The target is a bacterial transcriptional regulator of the MarR family.

Target sequence: MDSIREQLQIFTRRFDSLNSSCCDECCGQQVSMVQSHILFELRKAGTPSMQQVAEELIMDVTTFSRQAKTLEKKGLISRSVSPDDRRVILLALTDEGLRVLRQIDLYMADRIERIFSSMTPFERETVIRSLRLLNDAVIKASCSQHPDTIACCN

Starting binder sequence: SENDALAASIINLLEWIISILKQELRRAQRRLRRSRDRRERRRLRREIRRLKRDIQNKQFFVWALEVYIES

Computed backbone of the complex, before any changes:
Amino acid sequence: MDSIREQLQIFTRRFDSLNSSCCDECCGQQVSMVQSHILFELRKAGTPSMQQVAEELIMDVTTFSRQAKTLEKKGLISRSVSPDDRRVILLALTDEGLRVLRQIDLYMADRIERIFSSMTPFERETVIRSLRLLNDAVIKASCSQHPDTIACCN
Amino acid sequence: SENDALAASIINLLEWIISILKQELRRAQRRLRRSRDRRERRRLRREIRRLKRDIQNKQFFVWALEVYIES
């Protein structure tokens, strides 16, 4: 008997394999998967500090600093000193960084569409219903432990 | 759309898994801070690296699904 945990691990590992291929095939190997995630976080946050992005991506500061330097040399991000605190470095996407990120967006959306289209409408509905049941069970279990959270609004 | 609903359902599940992994990561980091045993510290560092990579991969998956919905 396969546990739900095992099935989720198999599912996400197969998608991880597709994600790795994406960055090698997309954009002429211009960016790695890690670098793509940095670009996405900058688009989401606007002009976050280096510390904020490293924490969000759960990346140590030394590794993150190296990645940020590489992206800056490629012209995909810019660094500036915060006007409010000279010890703080802010990051932002450049126009080229945004263009590259949009190329990655399109590539990944196409890959996901192909995966979903490989299933019949009935198979997709079955997966949706199964996931809804699981998501509802997660909410119910969370409410038993934390009844005052927004997720538990009755 | 049906595909957007599928993607959204997967996102919700991944966010829950990410929250669990983040709790495990915090516990491992606290234990590493207090550990004085060389073998335990080495094991905890490997576990922390594995947890970080696992979270990063799932966050990337969430991002890809969010982009898909918006496309």

Every structure here, and every effect of a sequence change, is inferred from computer predictions rather than measured.

## Round 1

On this prediction, L13F + F61L + W63Y would make binding stronger than in the starting design. In the binder's first helix, Phe13 keeps leucine's contacts with the target's Leu8 and Leu134 and adds Leu131, plausibly filling that hydrophobic patch better. In the second helix, Leu61 still meets the target's Phe11 and Phe15, while Tyr63 keeps only Phe40 of the tryptophan's partners. We cannot separate their contributions, and all three substitutions carry forward.

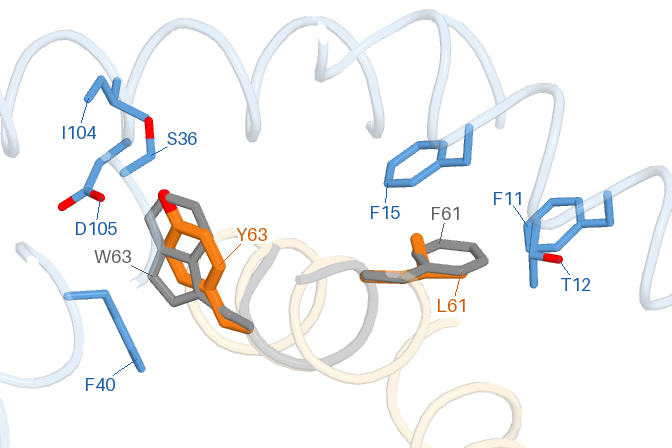
W63Y and F61L near the target's Phe11, Phe15 and Phe40, with old side chains gray, new ones orange and target residues blue. Only one of the repeated predictions is pictured each time, with dashes for its possible hydrogen bonds; the discussion ignores those that don't recur across predictions.

## Round 2

Following I10F + F60Y + Y68V, the complex shows impaired predicted binding, so we keep the round 1 design. Tyr60 gains a hydrogen bond to the target's Ser36, but Phe10 and Val68 both lose touch with its Phe116. Valine, short and lacking a hydroxyl, also gives up the hydrogen bond from Tyr68 to the target's Glu113. These losses may outweigh the gain.

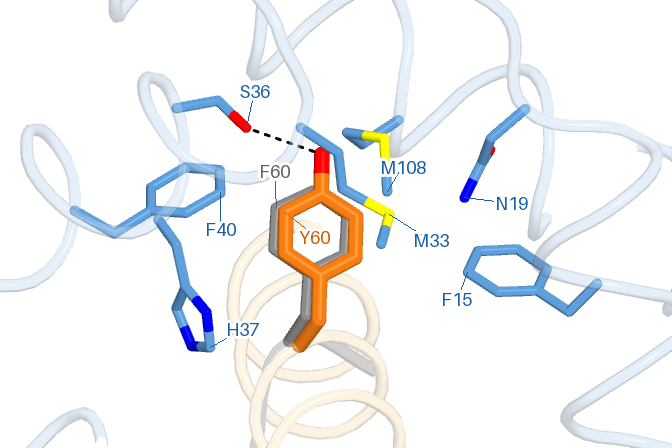
F60Y beside the target's Met33, Ser36, His37 and Phe40.

## Round 3

In simulations, F13E + L25N + Y63R + Y68Q binds far less favorably than the best design so far. The binder has no reliable placement, so we have no new contacts to read. Three aromatic interface residues become polar or charged, and a glutamate among the target's Leu8, Leu131 and Leu134 would probably be costly to bury.

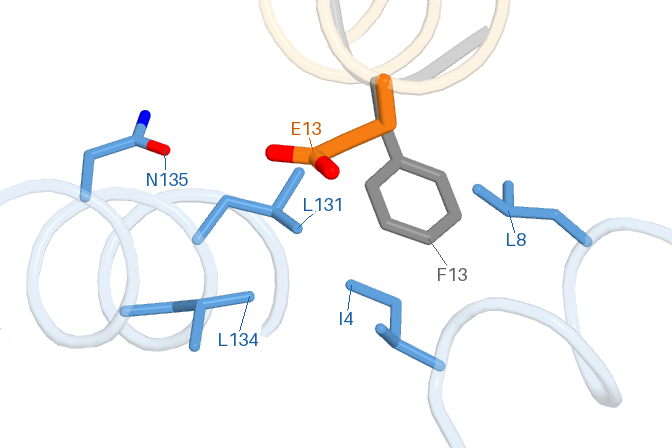
F13E with the target's Leu8, Leu131 and Leu134.

## Round 4

For A5Y + L65V + S71L, the predicted verdict is destabilizing for binding. Tyr5, despite its size, only grazes the target's Ile128, as alanine does, and Leu71 at the binder's tip makes only glancing contacts. Meanwhile, the shorter Val65 draws back from the target's Ile112. The likely trade is a useful hydrophobic contact for bulk that finds little to hold.

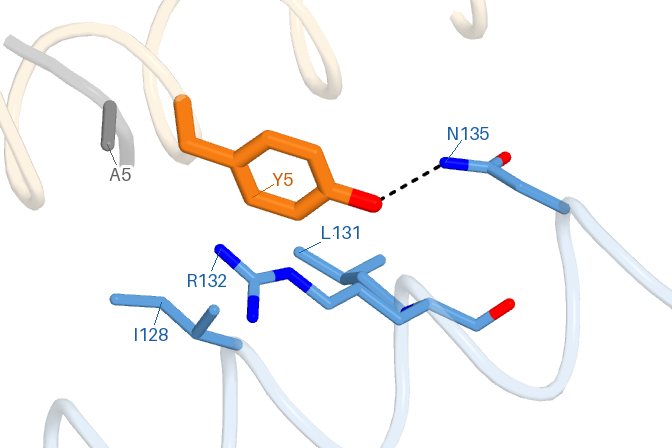
A5Y near the target's Ile128 and Arg132.

## Round 5

F13W + K22M + L61I + L65K is predicted to render the binder far less potent than the best design so far. The complex is too uncertain to interpret. Tryptophan may be too large for the leucine-lined site around Phe13, and Lys65 puts a charge where leucine meets the target's Ile112, but either explanation is conjecture.

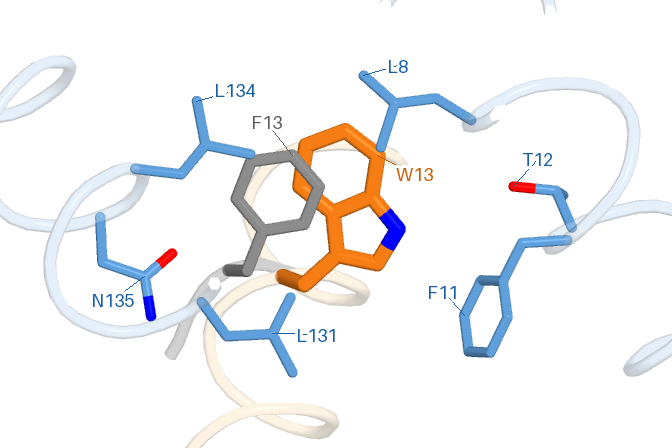
F13W among the target's Leu8, Phe11, Leu131 and Leu134.

## Round 6

On this prediction, Q56R + Q59R + L61R + Y68F would weaken binding. Arg59 does form a salt bridge with the target's Glu56. However, Arg56 loses a hydrogen bond to the backbone of the target's Leu57, and Arg61 brings a charge against its Phe15 and Leu18. Phe68 keeps tyrosine's neighbors but cannot hydrogen-bond to the target's Glu113. A new salt bridge, then, does not guarantee a better prediction.

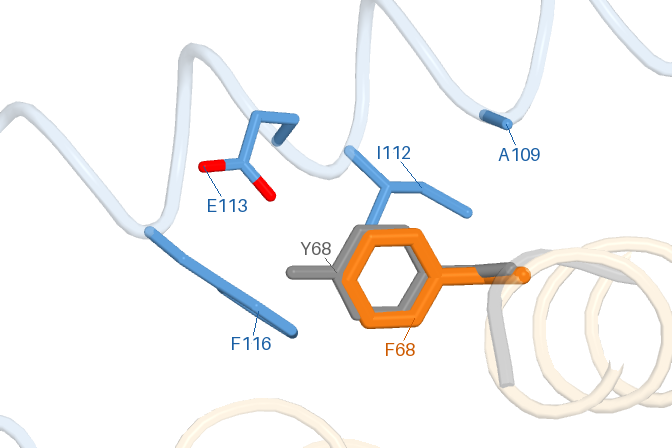
Y68F beside the target's Ala109, Ile112, Glu113 and Phe116.

## Round 7

With N3W + F60Y + Y68M, modelled binding is impaired. Trp3 spreads over more of the target but sacrifices asparagine's hydrogen bond to its Arg124. Tyr60 hydrogen-bonds to the target's Asn19 and Ser36, while Met68 loses both the Glu113 hydrogen bond and the Phe116 contact. Since both rounds with Tyr60 also remove Tyr68, we cannot judge Tyr60 alone.

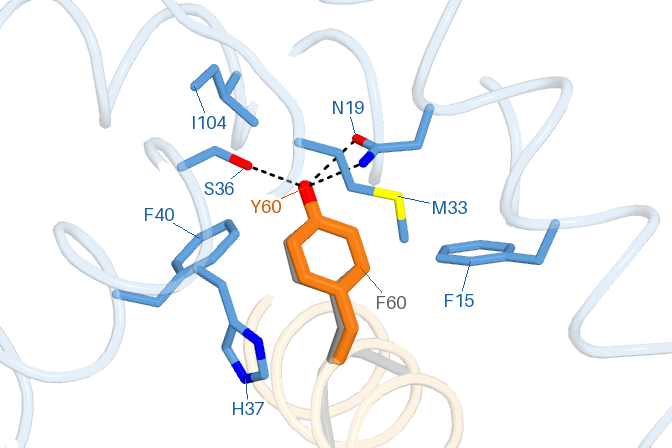
F60Y with the target's Asn19, Ser36, His37 and Phe40.

## Round 8

Simulations have A7L + K58M + F60L + Y63F binding far less favorably than the best design so far, with no dependable binding arrangement. Leu7 could crowd the target's Phe116, which alanine already touches. Leu60 might underfill the space that phenylalanine occupies between the target's Met33, His37 and Met108. The cause remains open.

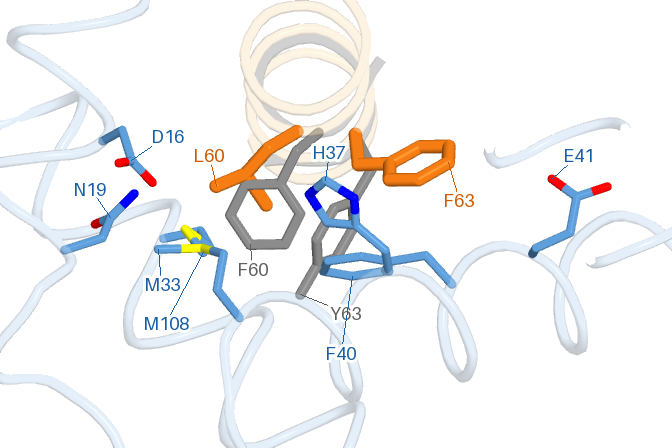
F60L and Y63F near the target's Met33, His37, Phe40 and Met108.

## Round 9

For A5E + I17Q + F60W + V67A, the predicted verdict is stabilizing for binding. Glu5 settles against the target's Ile128 and forms a salt bridge with its Arg132. Trp60 extends phenylalanine's reach to the target's Cys22, Phe40 and Ile104, and hydrogen-bonds to Ser36. Its large ring with a polar NH seems suited to this partly polar pocket.

Gln17 merely brushes the target's Thr12, and Ala67 retains valine's contact with Asp105. The binder's Tyr63 now also engages the target's Glu41. Positions 5 and 60 offer the likeliest explanation, though neither is tested alone. All four substitutions join the best design so far.

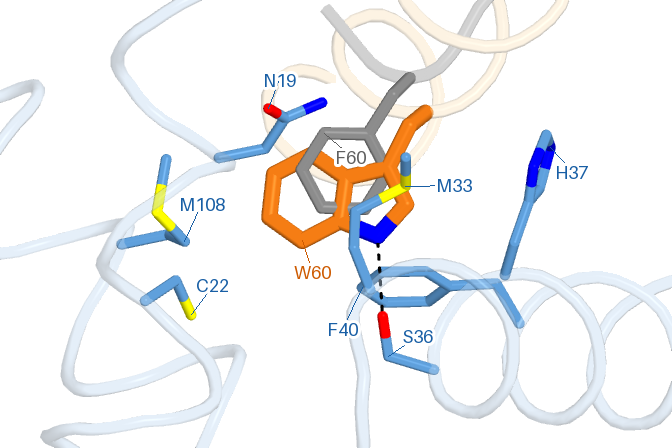
F60W surrounded by the target's Cys22, Met33, Ser36, His37, Phe40 and Met108.

## Round 10

E5R + L6W + A7V is expected to make the binder far less potent, so the round 9 design stays. Arg5 swaps the salt bridge with the target's Arg132 for one with Glu125. Trp6 loses leucine's contacts with the target's Arg124 and Val127, and the binder's positions 7, 10 and 68 all lose Phe116. Extra bulk may be disrupting the close fit around that ring.

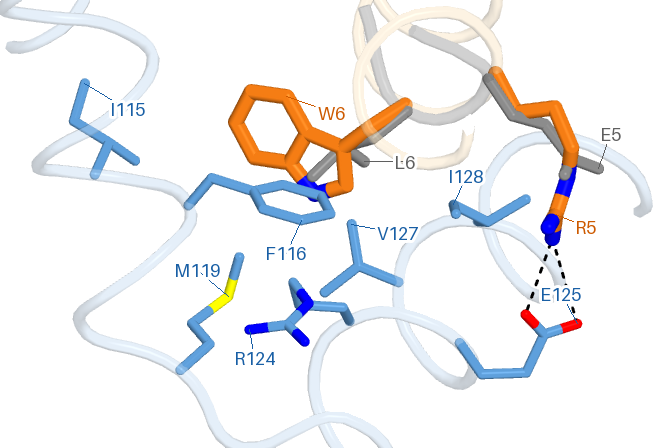
L6W and E5R near the target's Phe116, Arg124, Glu125 and Ile128.

## Round 11

On this prediction, N3Y + E5Y + W16F + A67H would make binding weaker. Phe16 keeps contact with the target's Val138, and His67 adds a hydrogen bond to its Asp105. But Tyr3 forfeits hydrogen bonds to the target's Glu113 and Arg124, and the salt bridges from binder positions 2 and 5 disappear. Aromatic rings appear to be poor replacements for these polar pairings.

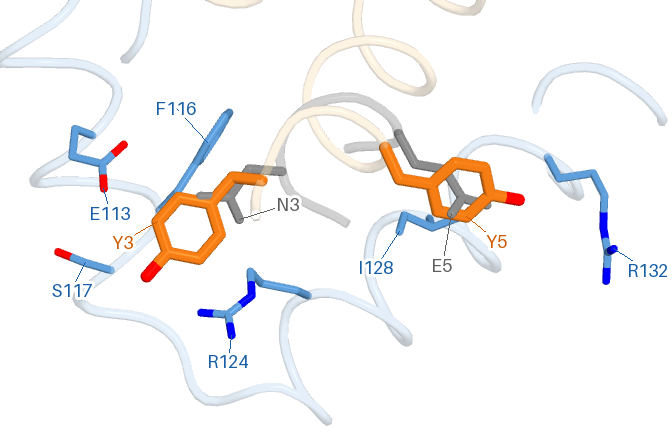
N3Y and E5Y beside the target's Glu113, Arg124 and Arg132.

## Round 12

Following A7W + W16V + D54K + Q59V, predicted binding is severely impaired, and no trustworthy complex emerges. Lys54 should relieve the repulsion between the binder's Asp54 and the target's Asp16, but any benefit is hidden. Trp7 may collide with the target's Phe116, Val16 offers less surface to its Val138, and Val59 lacks glutamine's hydrogen-bonding side chain.

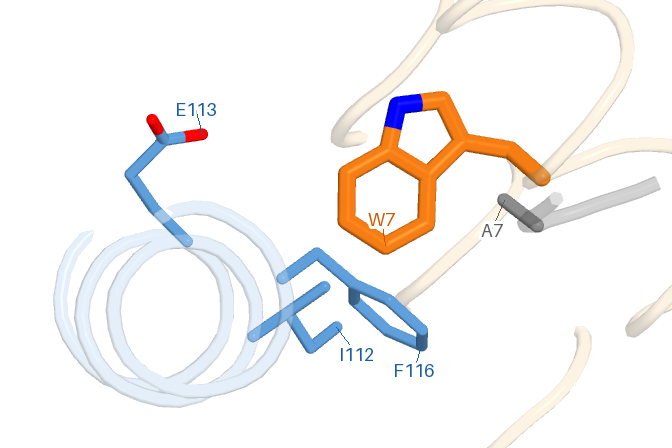
A7W near the target's Ile112, Glu113 and Phe116.

## Round 13

In simulations, L6F + N12M + K58R + Y68A binds much less favorably than the best design so far. Met12 gains contact with the target's Asn135, and Arg58 pairs with its Asp16. Yet Phe6 loses the target's Arg124, and Ala68 no longer reaches Ile112, Glu113 or Phe116. The binder's Ala7 and Ile10 also leave Phe116, again suggesting that this cluster matters.

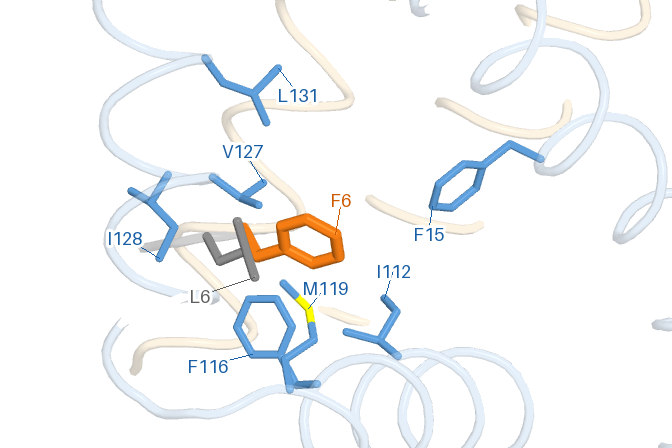
L6F among the target's Phe116, Val127 and Ile128.

## Round 14

The computed verdict on E5R + Q17N + K22E + N57T is strongly destabilizing for binding. Arg5 still touches the target's Ile128, but now sits near the like charge of Arg132, turning an attraction into a probable repulsion. Asn17 and Thr57 gain contacts, while Glu22 makes no lasting one. Both Arg5 variants lose the Arg132 pairing, which fits a preference for an acid here.

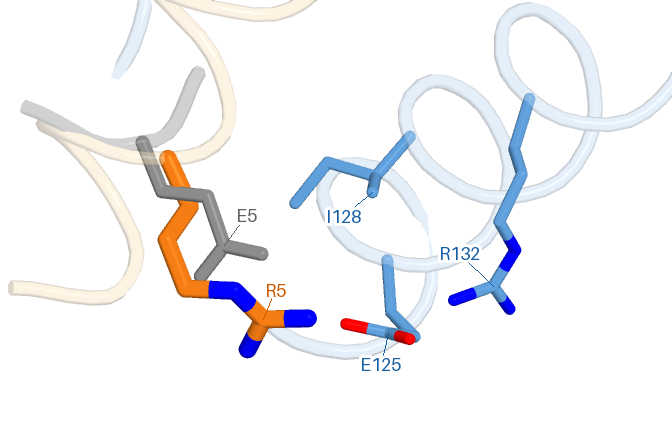
E5R with the target's Glu125, Ile128 and Arg132.

## Round 15

F13Y + N57Y + E66Q is predicted to leave the binder far less potent than the best design so far. Tyr13 keeps the target's three leucines but loses its Phe11, Tyr57 stays against its Asp16, and Gln66 gives up a faint contact with Lys44. Burying a hydroxyl among leucines could be costly, but the contacts do not really explain so large a drop.

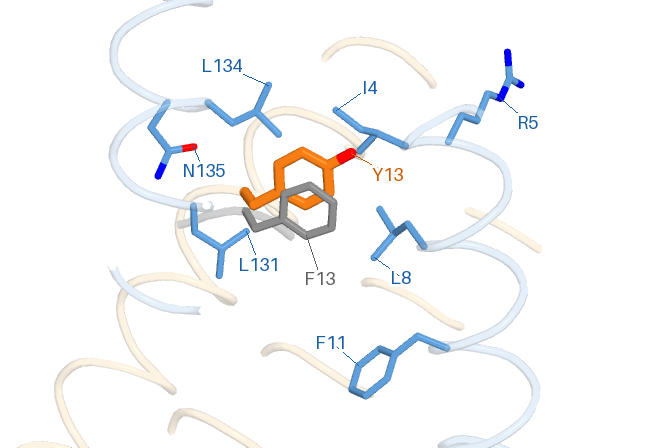
F13Y among the target's Leu8, Phe11, Leu131 and Leu134.

## Round 16

On this prediction, Q56H + Q59M + Y63W + A67V would weaken binding. His56 preserves the hydrogen bonds to the target's backbone but loses contact with its His37, and Val67 still meets Asp105. Met59 drops the hydrogen bond to the backbone of the target's Glu56, and Trp63 drops the one to Glu41. Those lost polar links are a plausible cause.

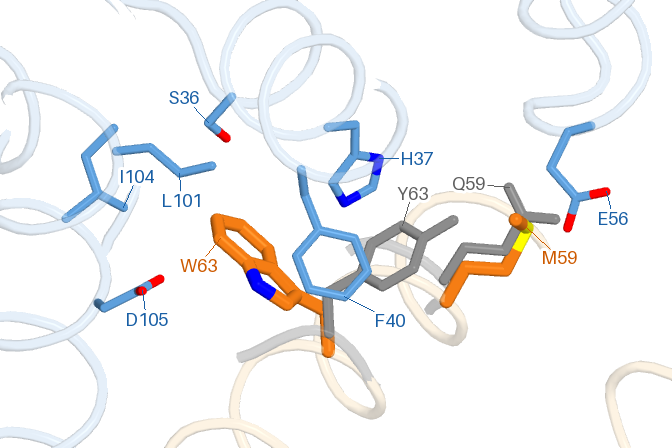
Y63W and Q59M near the target's His37, Phe40 and Glu56.

## Round 17

Following F13V + D54Q + L61R + E66L, the modelled complex shows greatly impaired binding. Gln54 removes a like charge near the target's Asp16, and Arg61 forms a salt bridge with that residue while leaving Leu18. Leu66 finds no stable partner. Val13, however, loses the whole hydrophobic patch that phenylalanine covers, and the binder's Trp60 loses its hydrogen bond to the target's Ser36. Better charge pairing apparently cannot compensate.

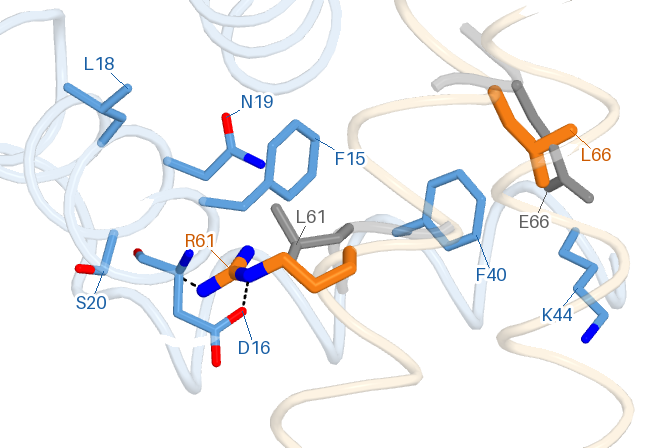
L61R and E66L near the target's Phe15, Asp16, Leu18 and Lys44.

## What the predictions favor

The best design overall comes from round 9 and carries A5E + L13F + I17Q + F60W + F61L + W63Y + V67A. Its modelled interface is confident, and it is predicted to bind far better than the starting design.

Final binder sequence: SENDELAASIINFLEWQISILKQELRRAQRRLRRSRDRRERRRLRREIRRLKRDIQNKQWLVYALEAYIES

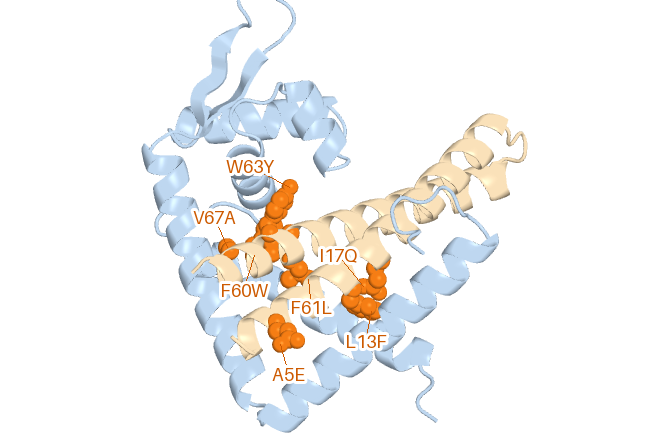
The whole final complex, with the target pale blue, the binder pale orange and side chains that differ from the start as orange spheres.

Because substitutions always come in groups, each preference is an inference. The predictions favor three aromatic anchors on the binder. Phe13 covers the target's Leu8, Phe11, Leu131 and Leu134, Trp60 fills the pocket around Ser36, and Tyr68 lies against Phe116 while hydrogen-bonding to Glu113. Between the anchors, they favor compact hydrophobic side chains: Leu6, Ala7 and Ile10 around the target's Phe116, Leu61 against Phe15, and Leu65 against Ile112.

They also favor specific polar partners: acids at binder positions 2 and 5 for the target's Arg124 and Arg132, Asn3 for Glu113 and Arg124, Tyr63 for Glu41, and Gln56 and Gln59 for the backbone of target residues 56 to 58. On these predictions, we should avoid extra bulk at binder positions 6 and 7, arginine at 5 or 61, replacing Phe13 or Tyr68, and giving up hydrophobic packing to gain a salt bridge.